Mutations in a nanobody designed against a Nocardioides SnoaL-like protein

The target was a SnoaL-like domain-containing protein from Nocardioides, or possibly one domain of it.

Target sequence: MDDPVVAQLAAYNAHDVDGFVACYAVDAVVTSGDGRSLMTGHAEMRDAYSRLFAHHADVHADVIERLCERDWVVDHERVLTGGETTGYVVAYQVRDGVISRVVILGD

Starting nanobody, numbered sequentially along the chain: QVQLQESGGGLVQPGGSLRLSCAASGTDLSVLAMGWYRQAPGKERELVASINARGDTDYAESVEGRFTISRDNVKNTLYLQMNSLKPEDTAMYYCRDLIFGSWGQGTQVTVSS

Computed backbone of the complex, before any changes:
Amino acid sequence: MDDPVVAQLAAYNAHDVDGFVACYAVDAVVTSGDGRSLMTGHAEMRDAYSRLFAHHADVHADVIERLCERDWVVDHERVLTGGETTGYVVAYQVRDGVISRVVILGD
Amino acid sequence: QVQLQESGGGLVQPGGSLRLSCAASGTDLSVLAMGWYRQAPGKERELVASINARGDTDYAESVEGRFTISRDNVKNTLYLQMNSLKPEDTAMYYCRDLIFGSWGQGTQVTVSS
Repeated sequence: MDDPVVAQLAAYNAHDVDGFVACYAVDAVVTSGDGRSLMTGHAEMRDAYSRLFAHHADVHADVIERLCERDWVVDHERVLTGGETTGYVVAYQVRDGVISRVVILGD
Repeated sequence: QVQLQESGGGLVQPGGSLRLSCAASGTDLSVLAMGWYRQAPGKERELVASINARGDTDYAESVEGRFTISRDNVKNTLYLQMNSLKPEDTAMYYCRDLIFGSWGQGTQVTVSS
């Protein structure tokens, strides 16, 4: 997998929970910008994203801009959910070909 | 469609207590990280308390020891117990899904001396 951040976006937009989670390290950590733990590991991610996709058939994310430096990718995303679009800034750390950390910086 | 509806705000004297509720529909709070934010007039929203799916909680220093976040997964409802209220706690309070970004409508808390 050449770019797990690109692959996870494709899986997200296909509402493919298994494909999405496979882009992440088994112990991947998702935090807020101030370090608060939001999710850890495949089981929590699978639970959260499977329910998101089940509740919102229209959910779709577009990457507006992407910045890359070393093992970090920072995406400005716009996400459609329930007919409304919201902007996010998300940082992804890639280690060993999978996403090991996610920081949800702004909204 | 996700809906978060806050209630329980009101006018209270300094030293008093209030319990805020956030009822959720279109989402399952048991698998989310949730937070309570507040916004005083002329200020930015600030995160005052959070709880993740594992039950780990975190608090802003300004409310530590006075506020308690909790969740009832059967009722799909998030709570904020606010004790020892101060005039500085006066704000509009919002609940929020910290993973997917959904916001509630807000409930006003006014602490008058």

All structures and binding effects described here were computational predictions, not measurements.

Relative to the starting design, A33S greatly weakened the predicted association with the target. In CDR1, A33 had rested against target L38, and the mutant could not be placed reliably. Serine probably brought a hydroxyl into a contact that suited a nonpolar group.

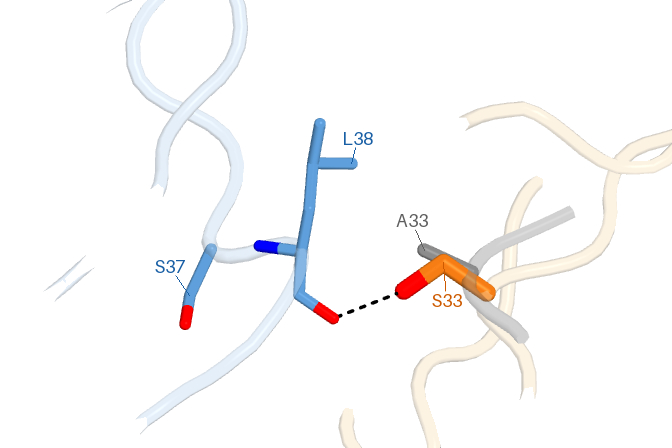
A33S near target S37 and L38, with the old side chain in gray, the new one in orange and target residues in blue. Throughout, dashed lines are the polar contacts of just the one model drawn; the description keeps to bonds found in a majority of the models.

Following G101K, predicted affinity increased over the starting design. In CDR3, glycine had only grazed target Y88, whereas lysine lay against target T86 and Y88 and hydrogen-bonded to the backbone of target L105. Binder Y37 gained a hydrogen bond to target D107, while binder R96 lost its packing against D107 but kept the salt bridge. The long side chain probably helped by covering unused surface. This mutant became the best design so far.

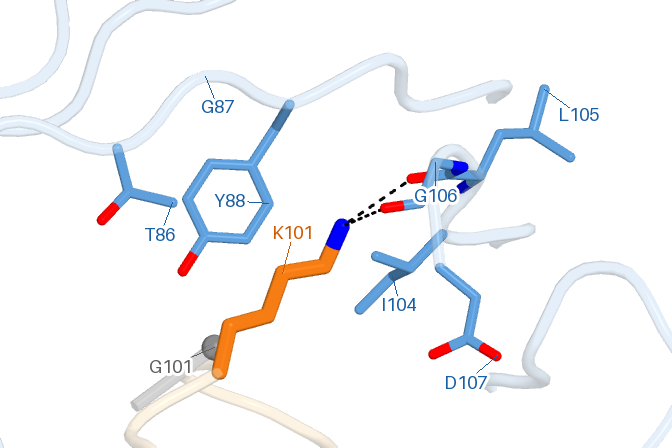
G101K with target T86, Y88, L105 and D107.

With I99Q and F100Y in place, the target was predicted to be engaged far worse than by the best design so far. In CDR3, I99 had contacted target M39, and F100 had nestled against target A48, Y49 and L52, with a backbone hydrogen bond to target Y88. No dependable complex emerged. Both mutations added polarity to largely hydrophobic contacts, and either could have been responsible.

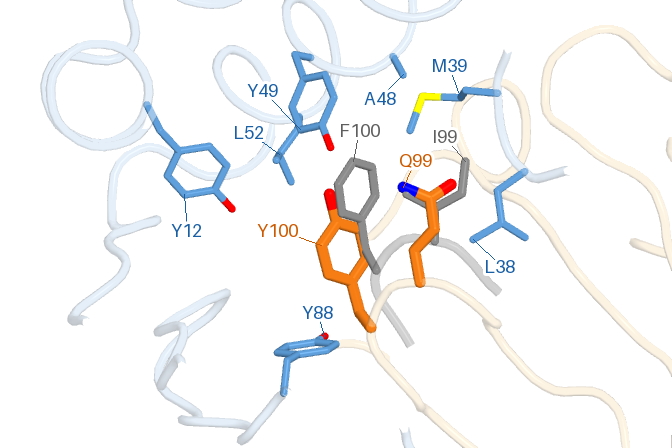
I99Q and F100Y with target M39, A48, Y49, L52 and Y88.

Taken on its own, V31T appeared roughly binding-neutral in the prediction and was not carried forward. Like valine, threonine at this CDR1 position sat against target D47, A48 and R51. Their similar branched shapes probably preserved the fit on this partly charged helix.

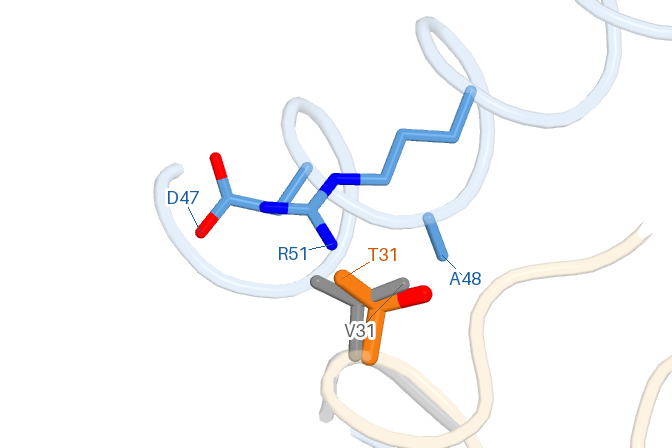
V31T with target D47, A48 and R51.

The modelled interaction of the V31L and N52H mutant lost much strength against the best design so far. V31 had fitted against the target helix, and N52 in CDR2 had hydrogen-bonded to the backbone of target S37. The mutant's position was uncertain. Either larger side chain might have crowded the interface.

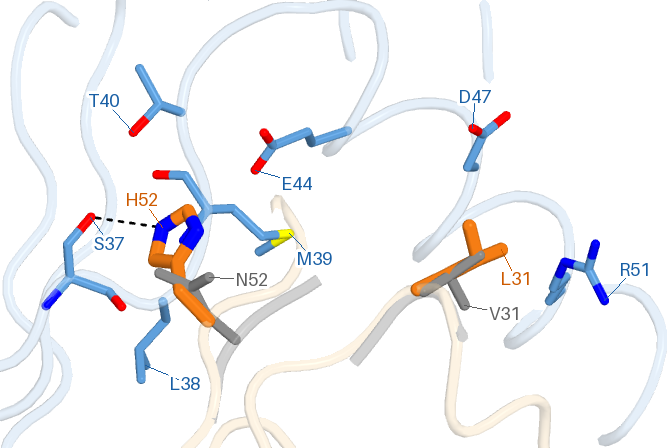
V31L and N52H with target S37, D47 and R51.

Relative to the best design so far, F100L sharply weakened the predicted association, and no convincing complex formed. Leucine remained hydrophobic but lacked the ring that had met target A48, Y49 and L52. This single mutation suggested that the site required the size or flat shape of phenylalanine as well as its nonpolar character.

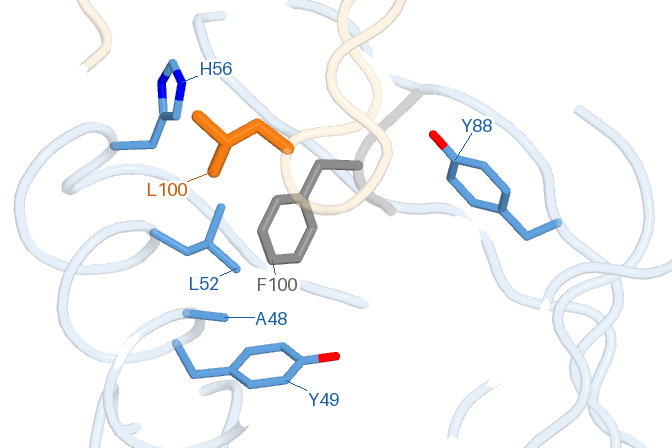
F100L with target A48, Y49, L52 and Y88.

Predicted affinity following R96V and F100Y fell far below that of the best design so far, and the binding mode was unresolved. Valine could not reproduce the salt bridge from R96 in CDR3 to target D107, and tyrosine added a hydroxyl to the ring beside target A48, Y49 and L52. Tyrosine had now appeared in two poor mutants, but never alone, so its share remained unknown.

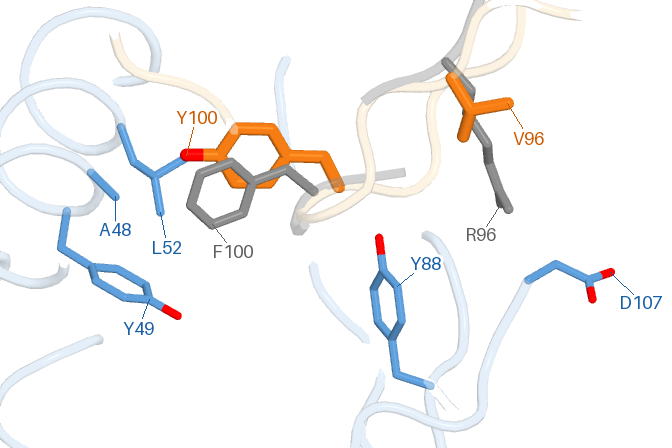
R96V and F100Y with target A48, Y49, L52 and D107.

With S50A and F100E in place, modelled engagement was much worse than for the best design so far, with no reliable placement. Alanine removed the CDR2 hydroxyl that had hydrogen-bonded to target R36, and glutamate replaced the F100 ring with a charge. Burying that charge beside target L52 was a plausible cause, although the mutations were not separated.

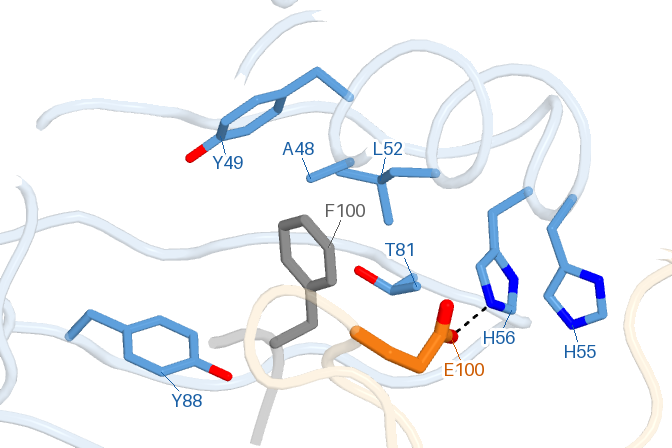
F100E with target A48, Y49, L52 and Y88.

Taken together, D28N and A33D appeared to disfavor predicted binding strongly, leaving the complex ill-defined. Asparagine removed the charge behind the salt bridge from D28 in CDR1 to target R51, while aspartate put a charge where A33 had met target L38. The latter agreed with the cost of polarity inferred from A33S, but either mutation could have contributed.

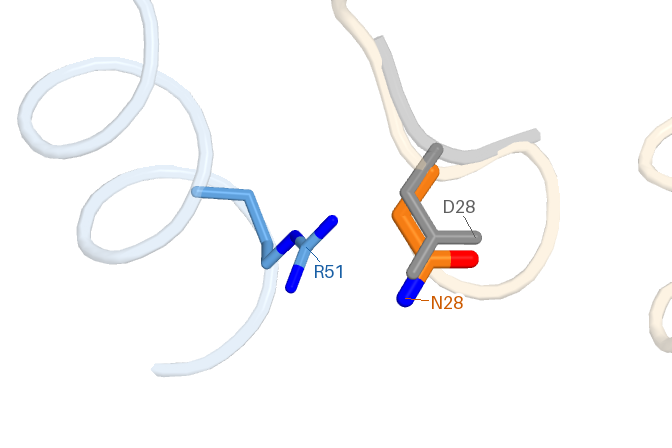
D28N near target R51, with the mutant laid onto the earlier design's pose.

The predicted interaction of the D58Y mutant kept about the strength of the best design so far, which was retained. In CDR2, the salt bridge from D58 to target R36 gave way to tyrosine lying against that arginine, and binder S50 lost its hydrogen bond to R36. Aromatic rings associate well with arginine, which may have offset the lost polar contacts.

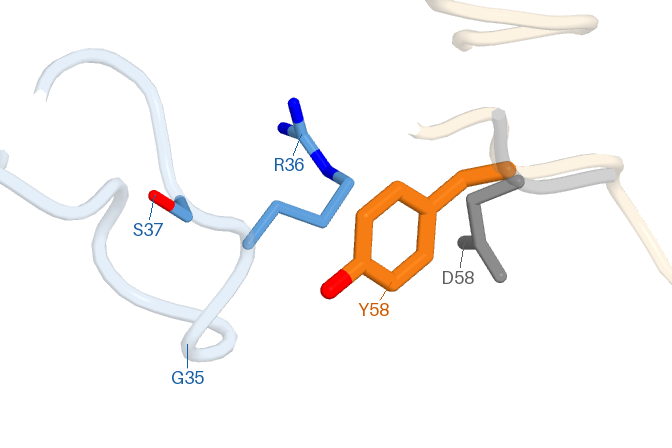
D58Y with target G35, R36 and S37.

Relative to the best design so far, S50K and R54L greatly weakened the computed association, and the mutant found no well-defined position. S50 had hydrogen-bonded to target R36, which lysine might repel. R54 in CDR2 had formed a salt bridge with target E44 and a hydrogen bond to target T40, neither of which a leucine side chain could make. Their separate costs were unknown.

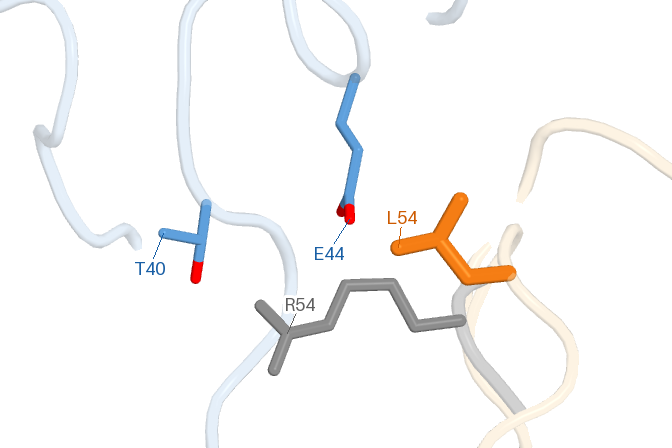
R54L with target T40 and E44.

Following N52I and L98T, predicted affinity dropped steeply from the best design so far, with no trustworthy arrangement of the chains. Isoleucine lacked the amide of N52, which had hydrogen-bonded to the backbone of target S37. Threonine was shorter and more polar than L98, which had contacted target L38 from CDR3. Either mismatch might have unsettled binding along this stretch.

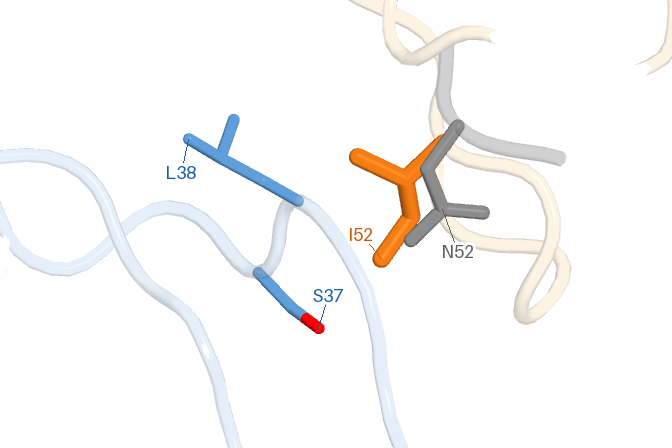
N52I near target S37 and L38, with the mutant laid onto the earlier design's pose.

With V31M and D58A in place, the target was predicted to be engaged far less well than by the best design so far. Methionine kept contact with target D47 but lost valine's contacts with target A48 and R51. Alanine gave up the salt bridge and only brushed target R36. Unlike the tolerated V31T and D58Y, neither mutation preserved or replaced the lost contacts, which may explain the combined loss.

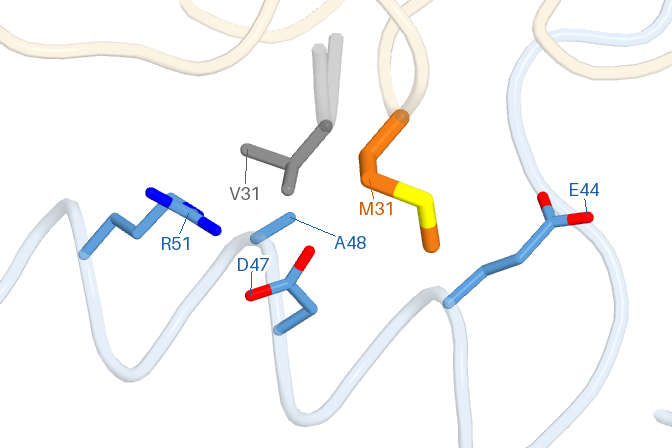
V31M with target D47, A48 and R51.

Taken on its own, I99F appeared to disfavor binding heavily in the prediction. Isoleucine had lain against target M39, and the mutant could not be positioned with confidence. Because phenylalanine was also hydrophobic, its greater bulk or different shape was the likelier problem.

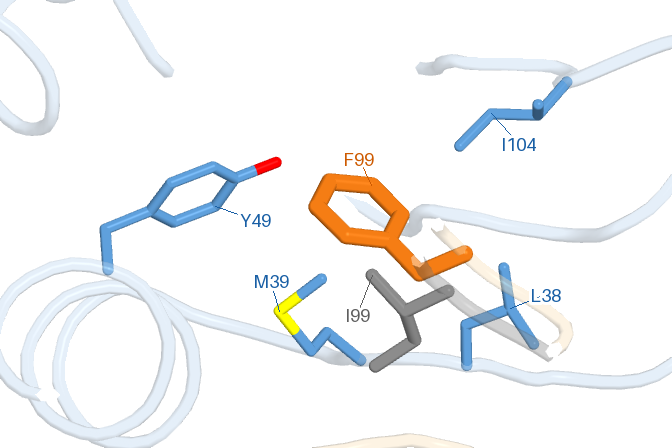
I99F with target L38, M39, Y49 and I104.

The modelled interaction of the G26R and D56E mutant gained strength over the best design so far, and both mutations were carried forward. In CDR1, arginine kept the backbone hydrogen bond that glycine had made to target H56. In CDR2, glutamate lightly touched target S37, where aspartate had made no lasting contact. These small differences did not explain the gain, and neither mutation could be credited alone.

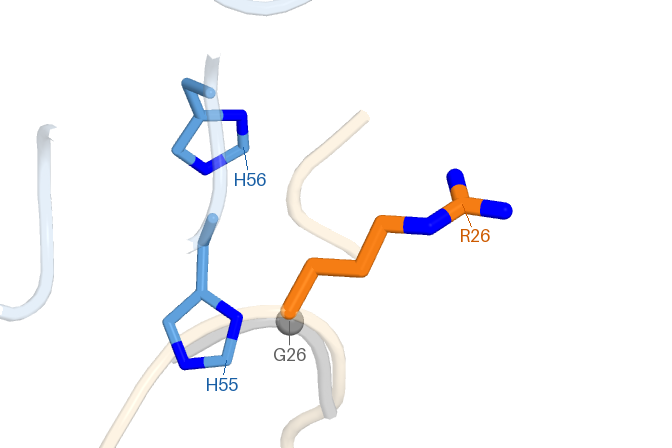
G26R with target H55 and H56.

Relative to the new best design so far, I99W severely weakened the predicted association and gave no credible complex. Tryptophan was bulkier still than phenylalanine, supporting the inference that the space beside target M39 suited isoleucine but not an aromatic ring.

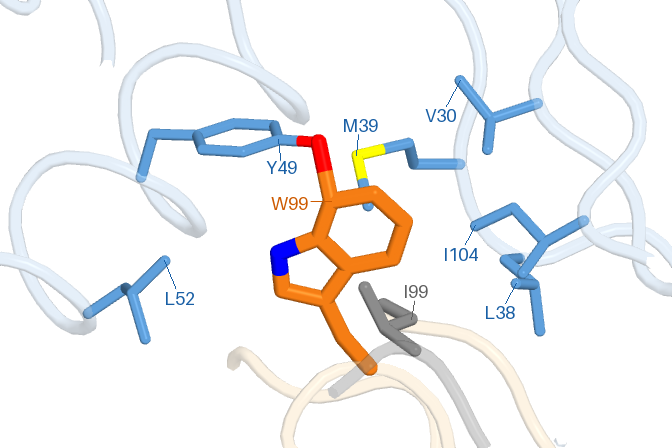
I99W with target L38, M39, Y49 and L52.

Predicted affinity following R54F decreased greatly from the best design so far, and the mutant's placement was unreliable. R54 had rested against target E44 and formed a salt bridge with it, which phenylalanine could not do. Consistent with the earlier mutant containing R54L, this suggested that a hydrophobic side chain was a poor substitute for the positive charge.

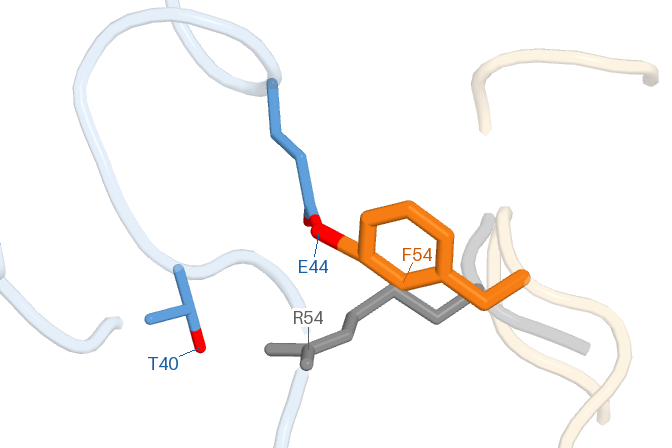
R54F with target T40 and E44.

The best design overall carried G26R, D56E and G101K. It was predicted to bind far better than the starting nanobody, with a confidently modelled interface in which binder K101 contacted target Y88 and formed a salt bridge with target D107.

Final sequence: QVQLQESGGGLVQPGGSLRLSCAASRTDLSVLAMGWYRQAPGKERELVASINARGETDYAESVEGRFTISRDNVKNTLYLQMNSLKPEDTAMYYCRDLIFKSWGQGTQVTVSS

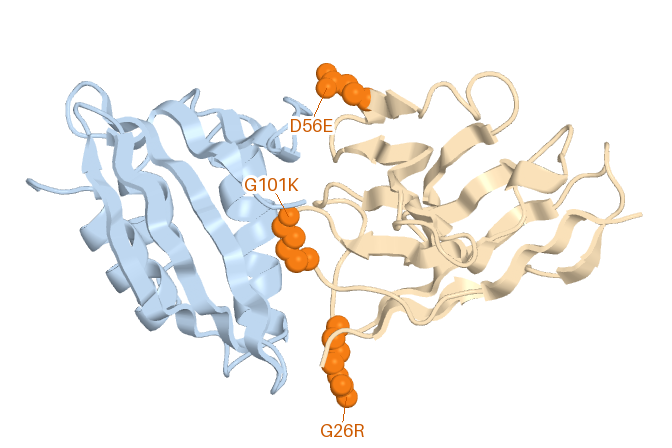
The final complex, with the target in pale blue, the binder in pale orange and the side chains that differ from the start as orange spheres.

The predictions favored a closely fitted hydrophobic center: binder F100 against target A48, Y49 and L52, binder I99 against target M39, and the small nonpolar binder A33 against target L38. Around it they favored complementary charges, with binder R54 facing target E44 and binder K101 near target Y88 and D107. The best design also kept the salt bridges from binder D28 to target R51 and from binder R96 to target D107, and the hydrogen bond from binder N52 to target S37, although these positions were changed only in double mutants. Binder R26 and E56 were favored as a pair.

There was latitude at binder position 31, which accepted valine or threonine, and at position 58, which accepted aspartate or tyrosine beside target R36. The predictions argued against polar side chains at binder position 33, aromatic bulk at 99, loss of the phenylalanine ring at 100 and hydrophobic replacement of R54.